Side-chain edits in an antibody against a Paenibacillus protein

The target was a UvrD-like helicase C-terminal domain-containing protein from Paenibacillus, or possibly one domain of it: MALESPNEFIVLDTFFVQGRGFVFCTTLPEEYEGKISVYNELVFDNHEKYTVIAIERARSSIGLSRNIGILIRGDLKQDKSFYYKKKFKII

The starting binder was an antibody Fv, made of a heavy (HC) and a light (LC) variable domain: VH: DVKLVESGGGLVKLGGSLKLSCAASGFTFSSYDMSWVRQTPEKRLELVAVILADLKYDYYPDTVKGRFTISRDNAQNTLYLQMSSLKSEDTALYYCARSGEESASALDYWGQGTTLTVSS VL: DVVMTQTPLSLPVSLGDQASISCRSSQSLLSFSGNNRLHWYLQKPGQSPKLLIYKVSDRFSGVPDRFSGSGSGTDFTLKISRVEAEDLGVYFCSQSLFMTSTFGGGTKLEIK

The predicted pose of the binder on its target:
Amino acid sequence: MALESPNEFIVLDTFFVQGRGFVFCTTLPEEYEGKISVYNELVFDNHEKYTVIAIERARSSIGLSRNIGILIRGDLKQDKSFYYKKKFKII
Amino acid sequence: DVKLVESGGGLVKLGGSLKLSCAASGFTFSSYDMSWVRQTPEKRLELVAVILADLKYDYYPDTVKGRFTISRDNAQNTLYLQMSSLKSEDTALYYCARSGEESASALDYWGQGTTLTVSS
Amino acid sequence: DVVMTQTPLSLPVSLGDQASISCRSSQSLLSFSGNNRLHWYLQKPGQSPKLLIYKVSDRFSGVPDRFSGSGSGTDFTLKISRVEAEDLGVYFCSQSLFMTSTFGGGTKLEIK
């Protein structure tokens, strides 16, 4: 069975980091084949777009974490709670 | 037991190109994010590039973006830095470094470095 | 870019003295994960840098307990309780937020 969403990300949480801006937390899919670069775009199902500025890994107790935070340019267009479980692609 | 060995440095003319290599051993290379860091003649340390273990994100500071490309070959346990359009300010000792598992992206092991000299 | 400022630039000591090195960042180093992403490296003469302390206060493997780190936000300190000859060299602080590491200018620990 093909994996249902190898290039689809899901927002697990949203933070504001003082001095930096808004961060979408997500898990890097195990079979993700694309490459993320600064200035790629996050594109949500509702057609909202955000620009990638930077990425950070969350620390885990065992090895390399697949949980990442994506720092985006600018403000959110919705309340932080809106984004929980929303899906996006990176282009 | 962790070992990182850089190679490929040398003397290059302004505007030239050079590719650095870093041979890794003593750890599961494919599981670690890797970086290039340079030390200038003034002894300042500058991050040059970062590549994720799973090859999903590369980072470059503005000083080298568009001119340098980091890459890795996980089957050969080798990290690379392709440099082009070299400038005099690129003259430095170039280190390969590993991000530690527990260290929040601190660089836990460094190689001995390889020297690039850019001449006019 | 996050600017890291170390003081002093040179720190002459006698063996057995306590040494203290300050590092200040231009922005908070607190990550979204709750850790301050501040690290210390020692570069001994003729060697590459080596990790001493990560996440402000965690000693890297093999680092003696006479090294301790403290601080939060933008102000951080490395202390050496009793300087030994093997501790001489240049100390660098560094931040690693969003994998965009920057380094302080270094503090040279040397014998008076």

The site centred on the target strand from Ala54 to Arg57 and the loop after it. Target Arg57 formed salt bridges with HC Asp33 and HC Asp54, while its neighbour Glu56 paired with LC Arg37. LC Phe32 and LC Phe98 covered a largely nonpolar surface that included target Phe15, Val23 and Leu71, and the second HC binding loop reached target Leu28, Tyr32 and Lys35.

Binder residues carry HC or LC throughout, and numbering runs sequentially along each chain. All structures and binding effects described here were predicted, and none was measured. Each design was made from and compared with the best so far, called the reference, which at first was the starting antibody.

The first design, LC R37Y + LC L97R, was predicted to be very harmful. LC Arg37 had paired with target Glu56 and hydrogen-bonded to the backbone of Arg57, and LC Leu97 had rested against target Arg20. The edited antibody could not be placed reliably, so any explanation rested on those old contacts. Tyrosine could not replace the charge facing Glu56, and the new arginine may have been repelled by Arg20.

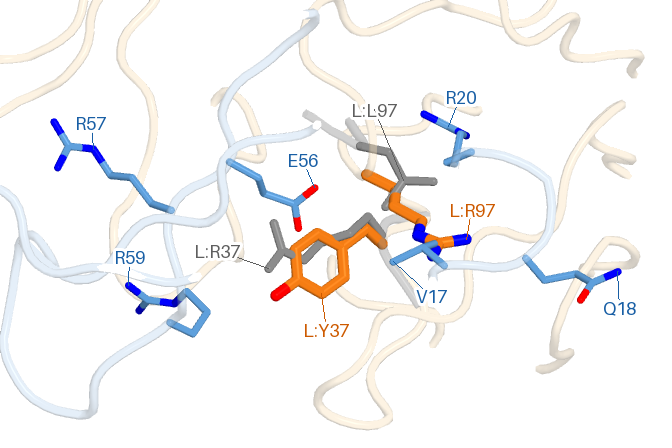
LC R37Y + LC L97R laid onto the reference pose near target Arg20, Glu56 and Arg57, with old side chains gray, new ones orange and target residues blue. Each close-up shows one of several predicted models, with close polar atoms joined by dashes; the description keeps to bonds found in a majority of the models.

HC E102Y + HC A104P gave a large predicted loss. HC Glu102 had only grazed target Arg59 and Ser61, and HC Ala104 had made no lasting contact. Such light contacts did not explain the result, and the new complex was too uncertain to interpret. Proline restricts the backbone and might have distorted the third HC loop.

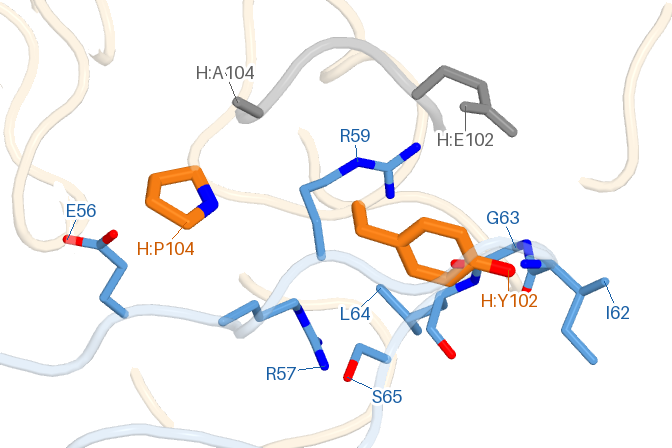
HC E102Y + HC A104P laid onto the reference pose, with target Arg57, Arg59 and Leu64.

HC D33E + HC L55R was predicted to be strongly harmful. HC Asp33 had been a charge partner of target Arg57, while HC Leu55 had brushed target Lys35. No dependable binding arrangement emerged. The longer glutamate may have misplaced its charge, or the arginine may have been unwelcome near the lysine.

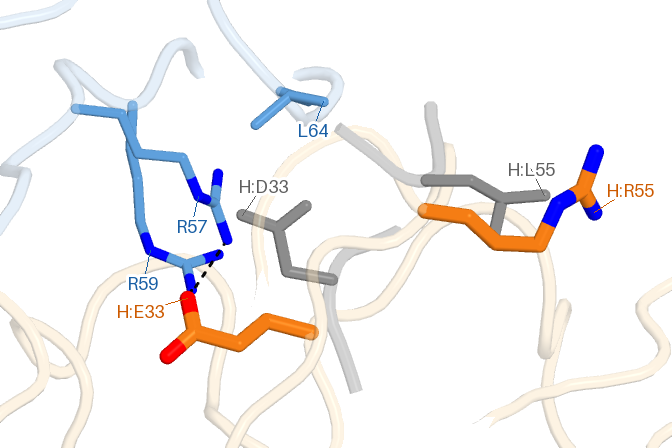
HC D33E + HC L55R with target Arg57, Arg59 and Leu64.

HC D54N + HC L55V + LC F32W + LC F98L produced a predicted loss. Asparagine removed the charge with which HC Asp54 had met target Arg57, and valine shortened the peripheral residue next to it. Both phenylalanines on the nonpolar surface changed too, one growing and the other shrinking. With the new placement uncertain, lost charge pairing and poorer fit were both plausible causes.

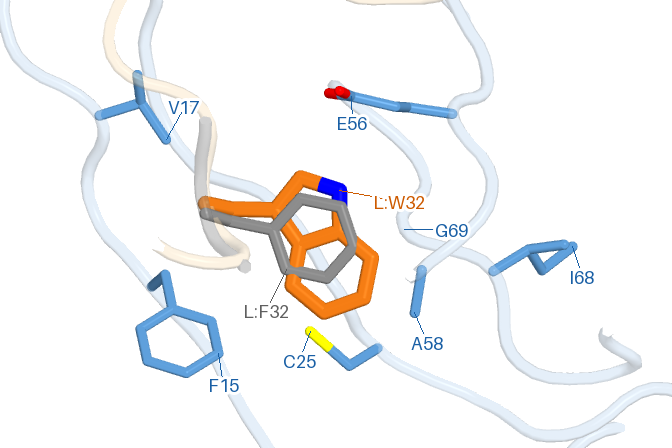
LC F32W with target Phe15, Cys25, Glu56 and Gly69.

HC K56I + LC M99Y brought a large predicted gain. Like the lysine before it, HC Ile56 lay against target Leu28 and Tyr32 and shared a main-chain hydrogen bond with Ile36, although it gave up the bond to the Tyr32 backbone. LC Met99 had touched target Glu56 and Arg57, whereas the tyrosine lay over Ile55 and Glu56. Nearby, HC Tyr57 traded target Ile36 for Ala54, and LC Phe32 reached target Val23. An uncharged, nonpolar side chain probably suited the Leu28 and Tyr32 patch, and the ring may have covered the central strand better, but the two contributions could not be separated. Both edits entered the reference.

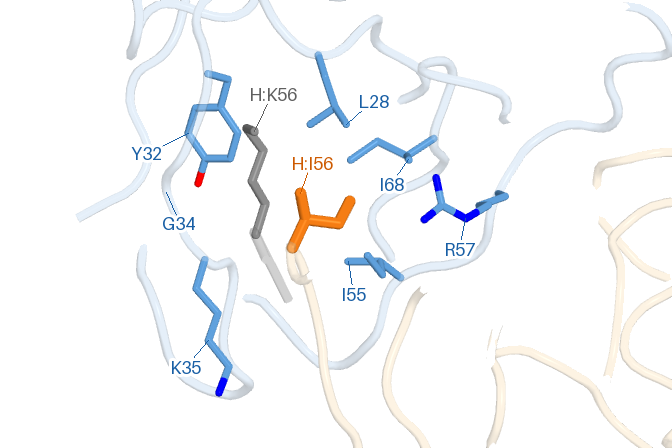
HC K56I with target Leu28, Tyr32, Lys35 and Ile55.

HC D54I + LC R37E was predicted to be very harmful. HC Ile54 still touched target Arg57 and also reached Leu64, but the aspartate's salt bridge was gone. LC Glu37 put a negative charge beside target Glu56, where arginine had supplied a positive one. New contacts from LC Gln95 and LC Leu97 to target Arg20 apparently could not offset the loss of charge matching at the centre of the site.

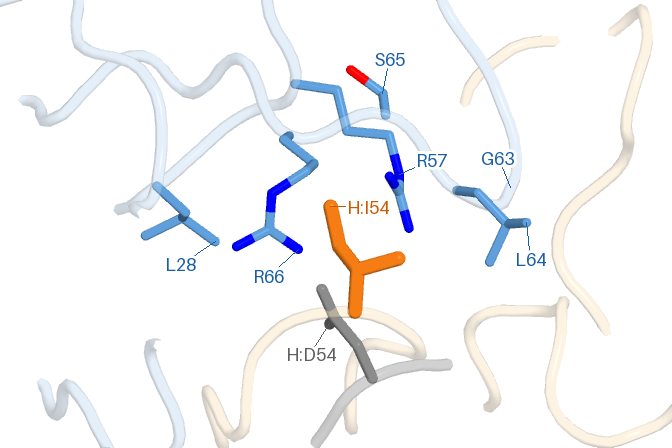
HC D54I with target Arg57, Leu64 and Arg66.

A large predicted loss followed HC Y57R + LC S96N. HC Tyr57 had covered target Ala54 and Ile55, while LC Ser96 had scarcely reached target Glu56. The new contacts could not be established. Replacing an aromatic ring with a flexible, charged side chain over nonpolar residues was a likely cost, though the asparagine may also have contributed.

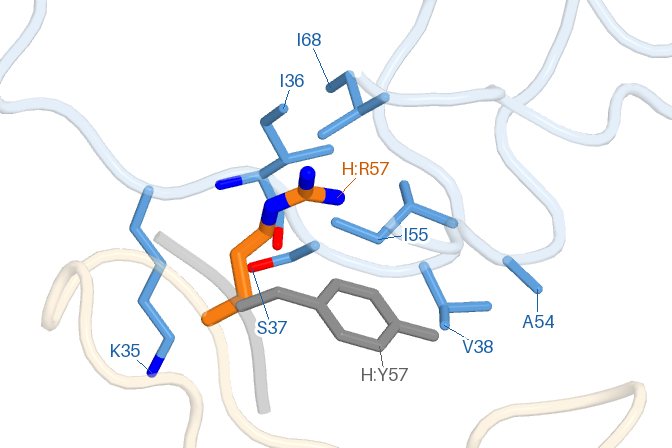
HC Y57R laid onto the reference pose near target Val38, Ala54 and Ile55.

HC D54Y + HC I56W + LC S28R + LC F98Y was predicted to be strongly harmful. All four side chains grew, and the antibody found no trustworthy placement. The acid facing target Arg57 disappeared, tryptophan needed more room beside Leu28 and Tyr32, and arginine replaced a serine that had skimmed Gln18. The added hydroxyl of LC Tyr98 might also have fitted poorly near target Val23 and Leu71, since burying a polar group without a partner is costly.

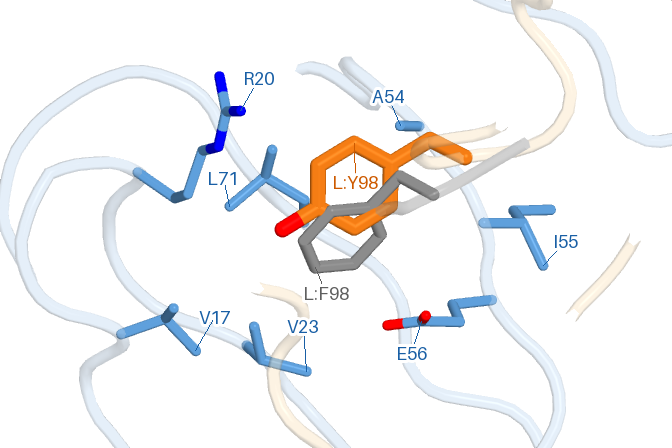
LC F98Y with target Arg20, Val23, Ala54 and Leu71.

HC D54F + HC D58E led to a predicted loss. HC Phe54 exchanged the salt bridge to target Arg57 for packing against Leu64 and Arg66. HC Glu58 did not maintain the aspartate's pairing with target Lys35. Although neighbouring residues picked up contacts, HC Ile56 came away from target Leu28 and Tyr32, which suggested that the loop had settled less favourably.

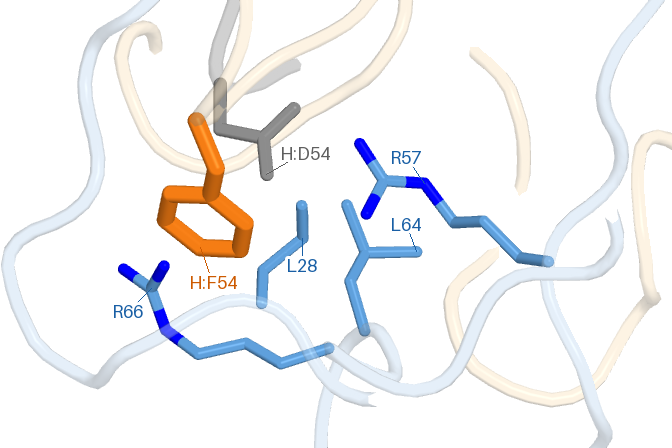
HC D54F with target Leu28, Arg57, Leu64 and Arg66.

For LC L30M + LC F98V, the predicted loss was large. LC Leu30 had been at the fringe, near target Val17, but LC Phe98 had nestled among target Arg20, Val23, Ala54, Ile55, Glu56 and Leu71. Valine was probably too short to fill that space, although there was no reliable complex in which to check this.

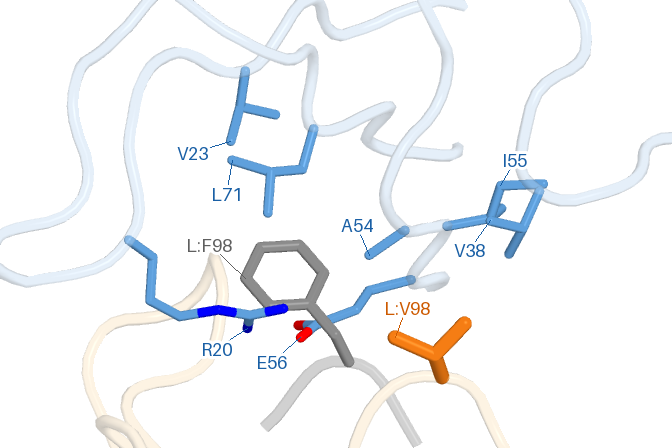
LC F98V with target Arg20, Val23, Ile55 and Leu71.

HC D58E + HC G100N + HC A104G + LC S33Q was predicted to be helpful. Where LC Ser33 had hardly reached the target, glutamine lay against Ala58 and hydrogen-bonded to the backbone of Arg57 and Arg59. Its longer polar side chain seemed well suited to this exposed main chain. HC Glu58 kept the salt bridge with target Lys35 this time and packed against it, so its behaviour appeared to depend on the accompanying edits. HC positions 100 and 104 had no stable contact before or after. Around target Arg57, LC Tyr99 gained a bond to the backbone, while HC Asp33 lost its salt bridge and HC Leu52 its packing. All four edits were carried into the reference.

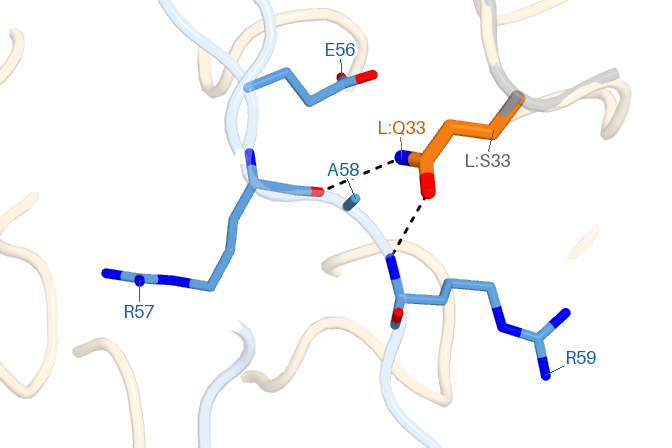
LC S33Q with target Glu56, Arg57, Ala58 and Arg59.

LC Q33L + LC Y99L was predicted to be harmful. LC Leu33 stayed against target Ala58 but could not make the glutamine's hydrogen bonds. LC Leu99 only skimmed target Ile55 and Glu56 and lacked the tyrosine's bond to the Arg57 backbone. HC Asp33 and HC Leu52 recovered their contacts with target Arg57, but this apparently did not compensate.

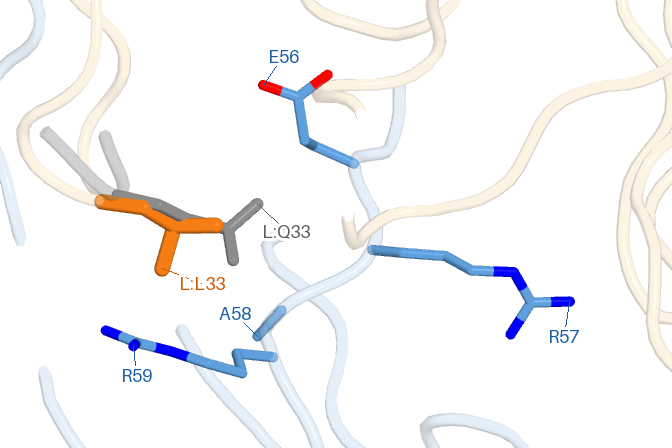
LC Q33L with target Glu56, Arg57, Ala58 and Arg59.

HC L107F + LC K55Y yielded a predicted gain. LC Lys55 had made no persistent contact, whereas tyrosine lay against target Arg59. An aromatic ring can pack well on arginine, while lysine carries a repelling charge. HC Glu102 also engaged target Arg59 through a backbone hydrogen bond and touched Ser61, although HC Glu101 left Arg59 and LC Gln33 lost its bond to Arg57. Neither side chain at HC position 107 held a contact with the target, so any effect there was presumably indirect. This design became the reference.

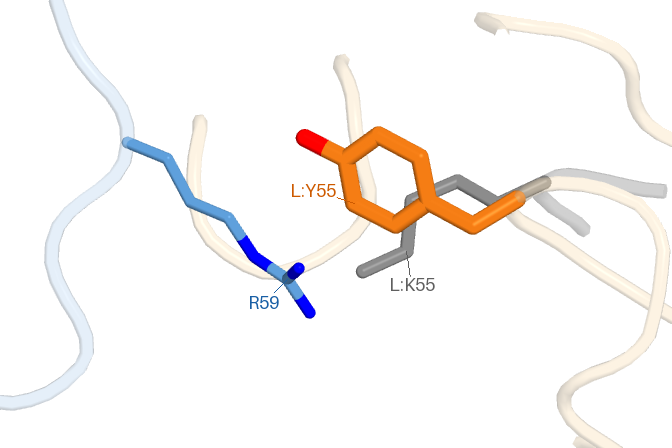
LC K55Y with target Arg59.

HC E101S + LC R37F + LC Y55T + LC F98L resulted in a large predicted loss. LC Phe37 still touched target Glu56 but could not pair with its charge, and LC Thr55 only just reached target Arg59. LC Leu98 kept the backbone hydrogen bond to target Glu56 but lost Val23, Ile55 and Leu71. HC Ser101 swapped packing on target Arg57 for a bond to the Ala58 backbone. The missing salt bridge and thinner packing probably outweighed that new bond.

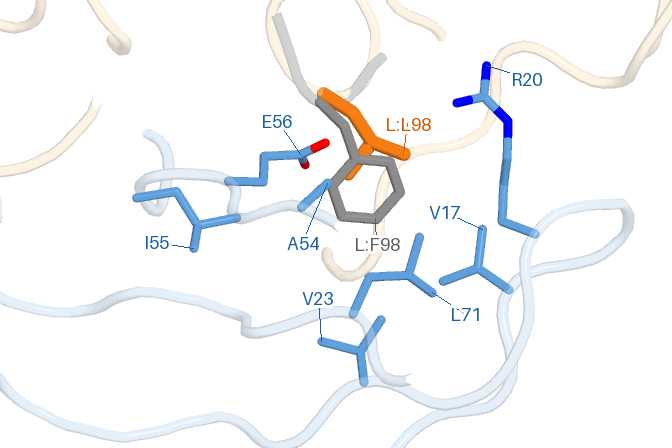
LC F98L with target Val23, Ile55, Glu56 and Leu71.

HC I56Y + LC Y55N was predicted to be harmful. HC Tyr56 preserved the isoleucine's contacts and added target Ile68. LC Asn55, however, no longer held target Arg59, and HC Glu102 lost its contacts with target Arg59 and Ser61. Loosening around that target loop seemed the likelier cause, which left the merit of HC Tyr56 itself unresolved.

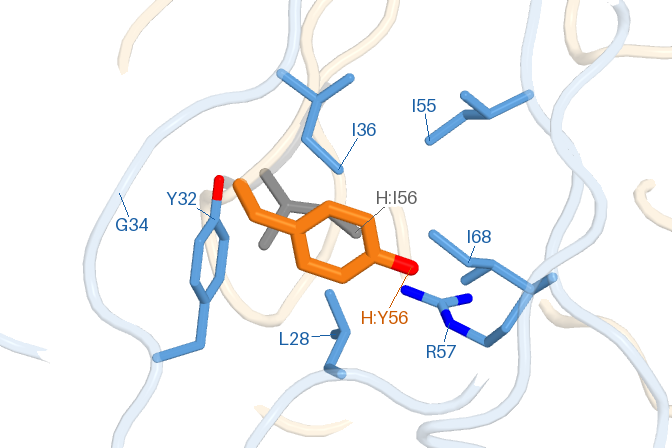
HC I56Y with target Leu28, Tyr32, Ile55 and Ile68.

The best design overall combined HC K56I + HC D58E + HC G100N + HC A104G + HC L107F + LC S33Q + LC K55Y + LC M99Y. It showed a large predicted gain over the start, and its interface was modelled with confidence.

Its sequence was: VH: DVKLVESGGGLVKLGGSLKLSCAASGFTFSSYDMSWVRQTPEKRLELVAVILADLIYEYYPDTVKGRFTISRDNAQNTLYLQMSSLKSEDTALYYCARSNEESGSAFDYWGQGTTLTVSS VL: DVVMTQTPLSLPVSLGDQASISCRSSQSLLSFQGNNRLHWYLQKPGQSPKLLIYYVSDRFSGVPDRFSGSGSGTDFTLKISRVEAEDLGVYFCSQSLFYTSTFGGGTKLEIK

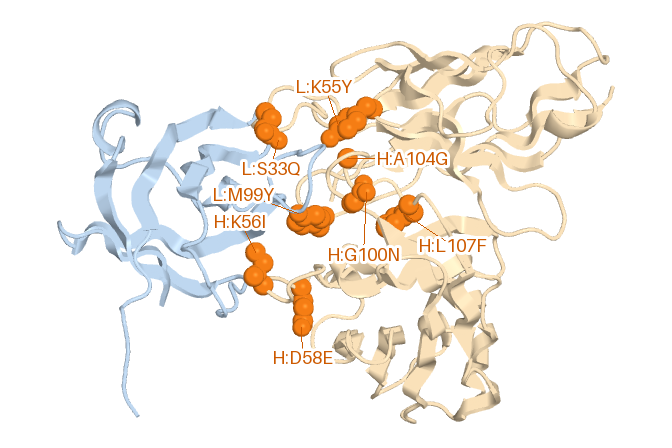
The whole final complex, with the target pale blue, the binder pale orange and side chains that differ from the start as orange spheres.

Because edits always came in groups, the preference at any one position remained an inference. At the centre of the site, the predictions favoured matched charges: LC Arg37 opposite target Glu56, and HC Asp54 opposite target Arg57. Beside them they favoured LC Phe98 against target Val23, Ile55 and Leu71. Every design that replaced one of these three binder residues gave a predicted loss. LC Phe32 and HC Tyr57 extended the aromatic cover, and an acid at HC position 58 met target Lys35.

Around this core, the predictions favoured a nonpolar side chain such as HC Ile56 on target Leu28 and Tyr32, LC Tyr99 along the central strand, LC Tyr55 against target Arg59, and a long hydrogen-bonding side chain, LC Gln33, within reach of the target backbone. They argued against trading the central charge pairs for nonpolar contact, placing like charges together, and shrinking the aromatic side chains that lay against the target.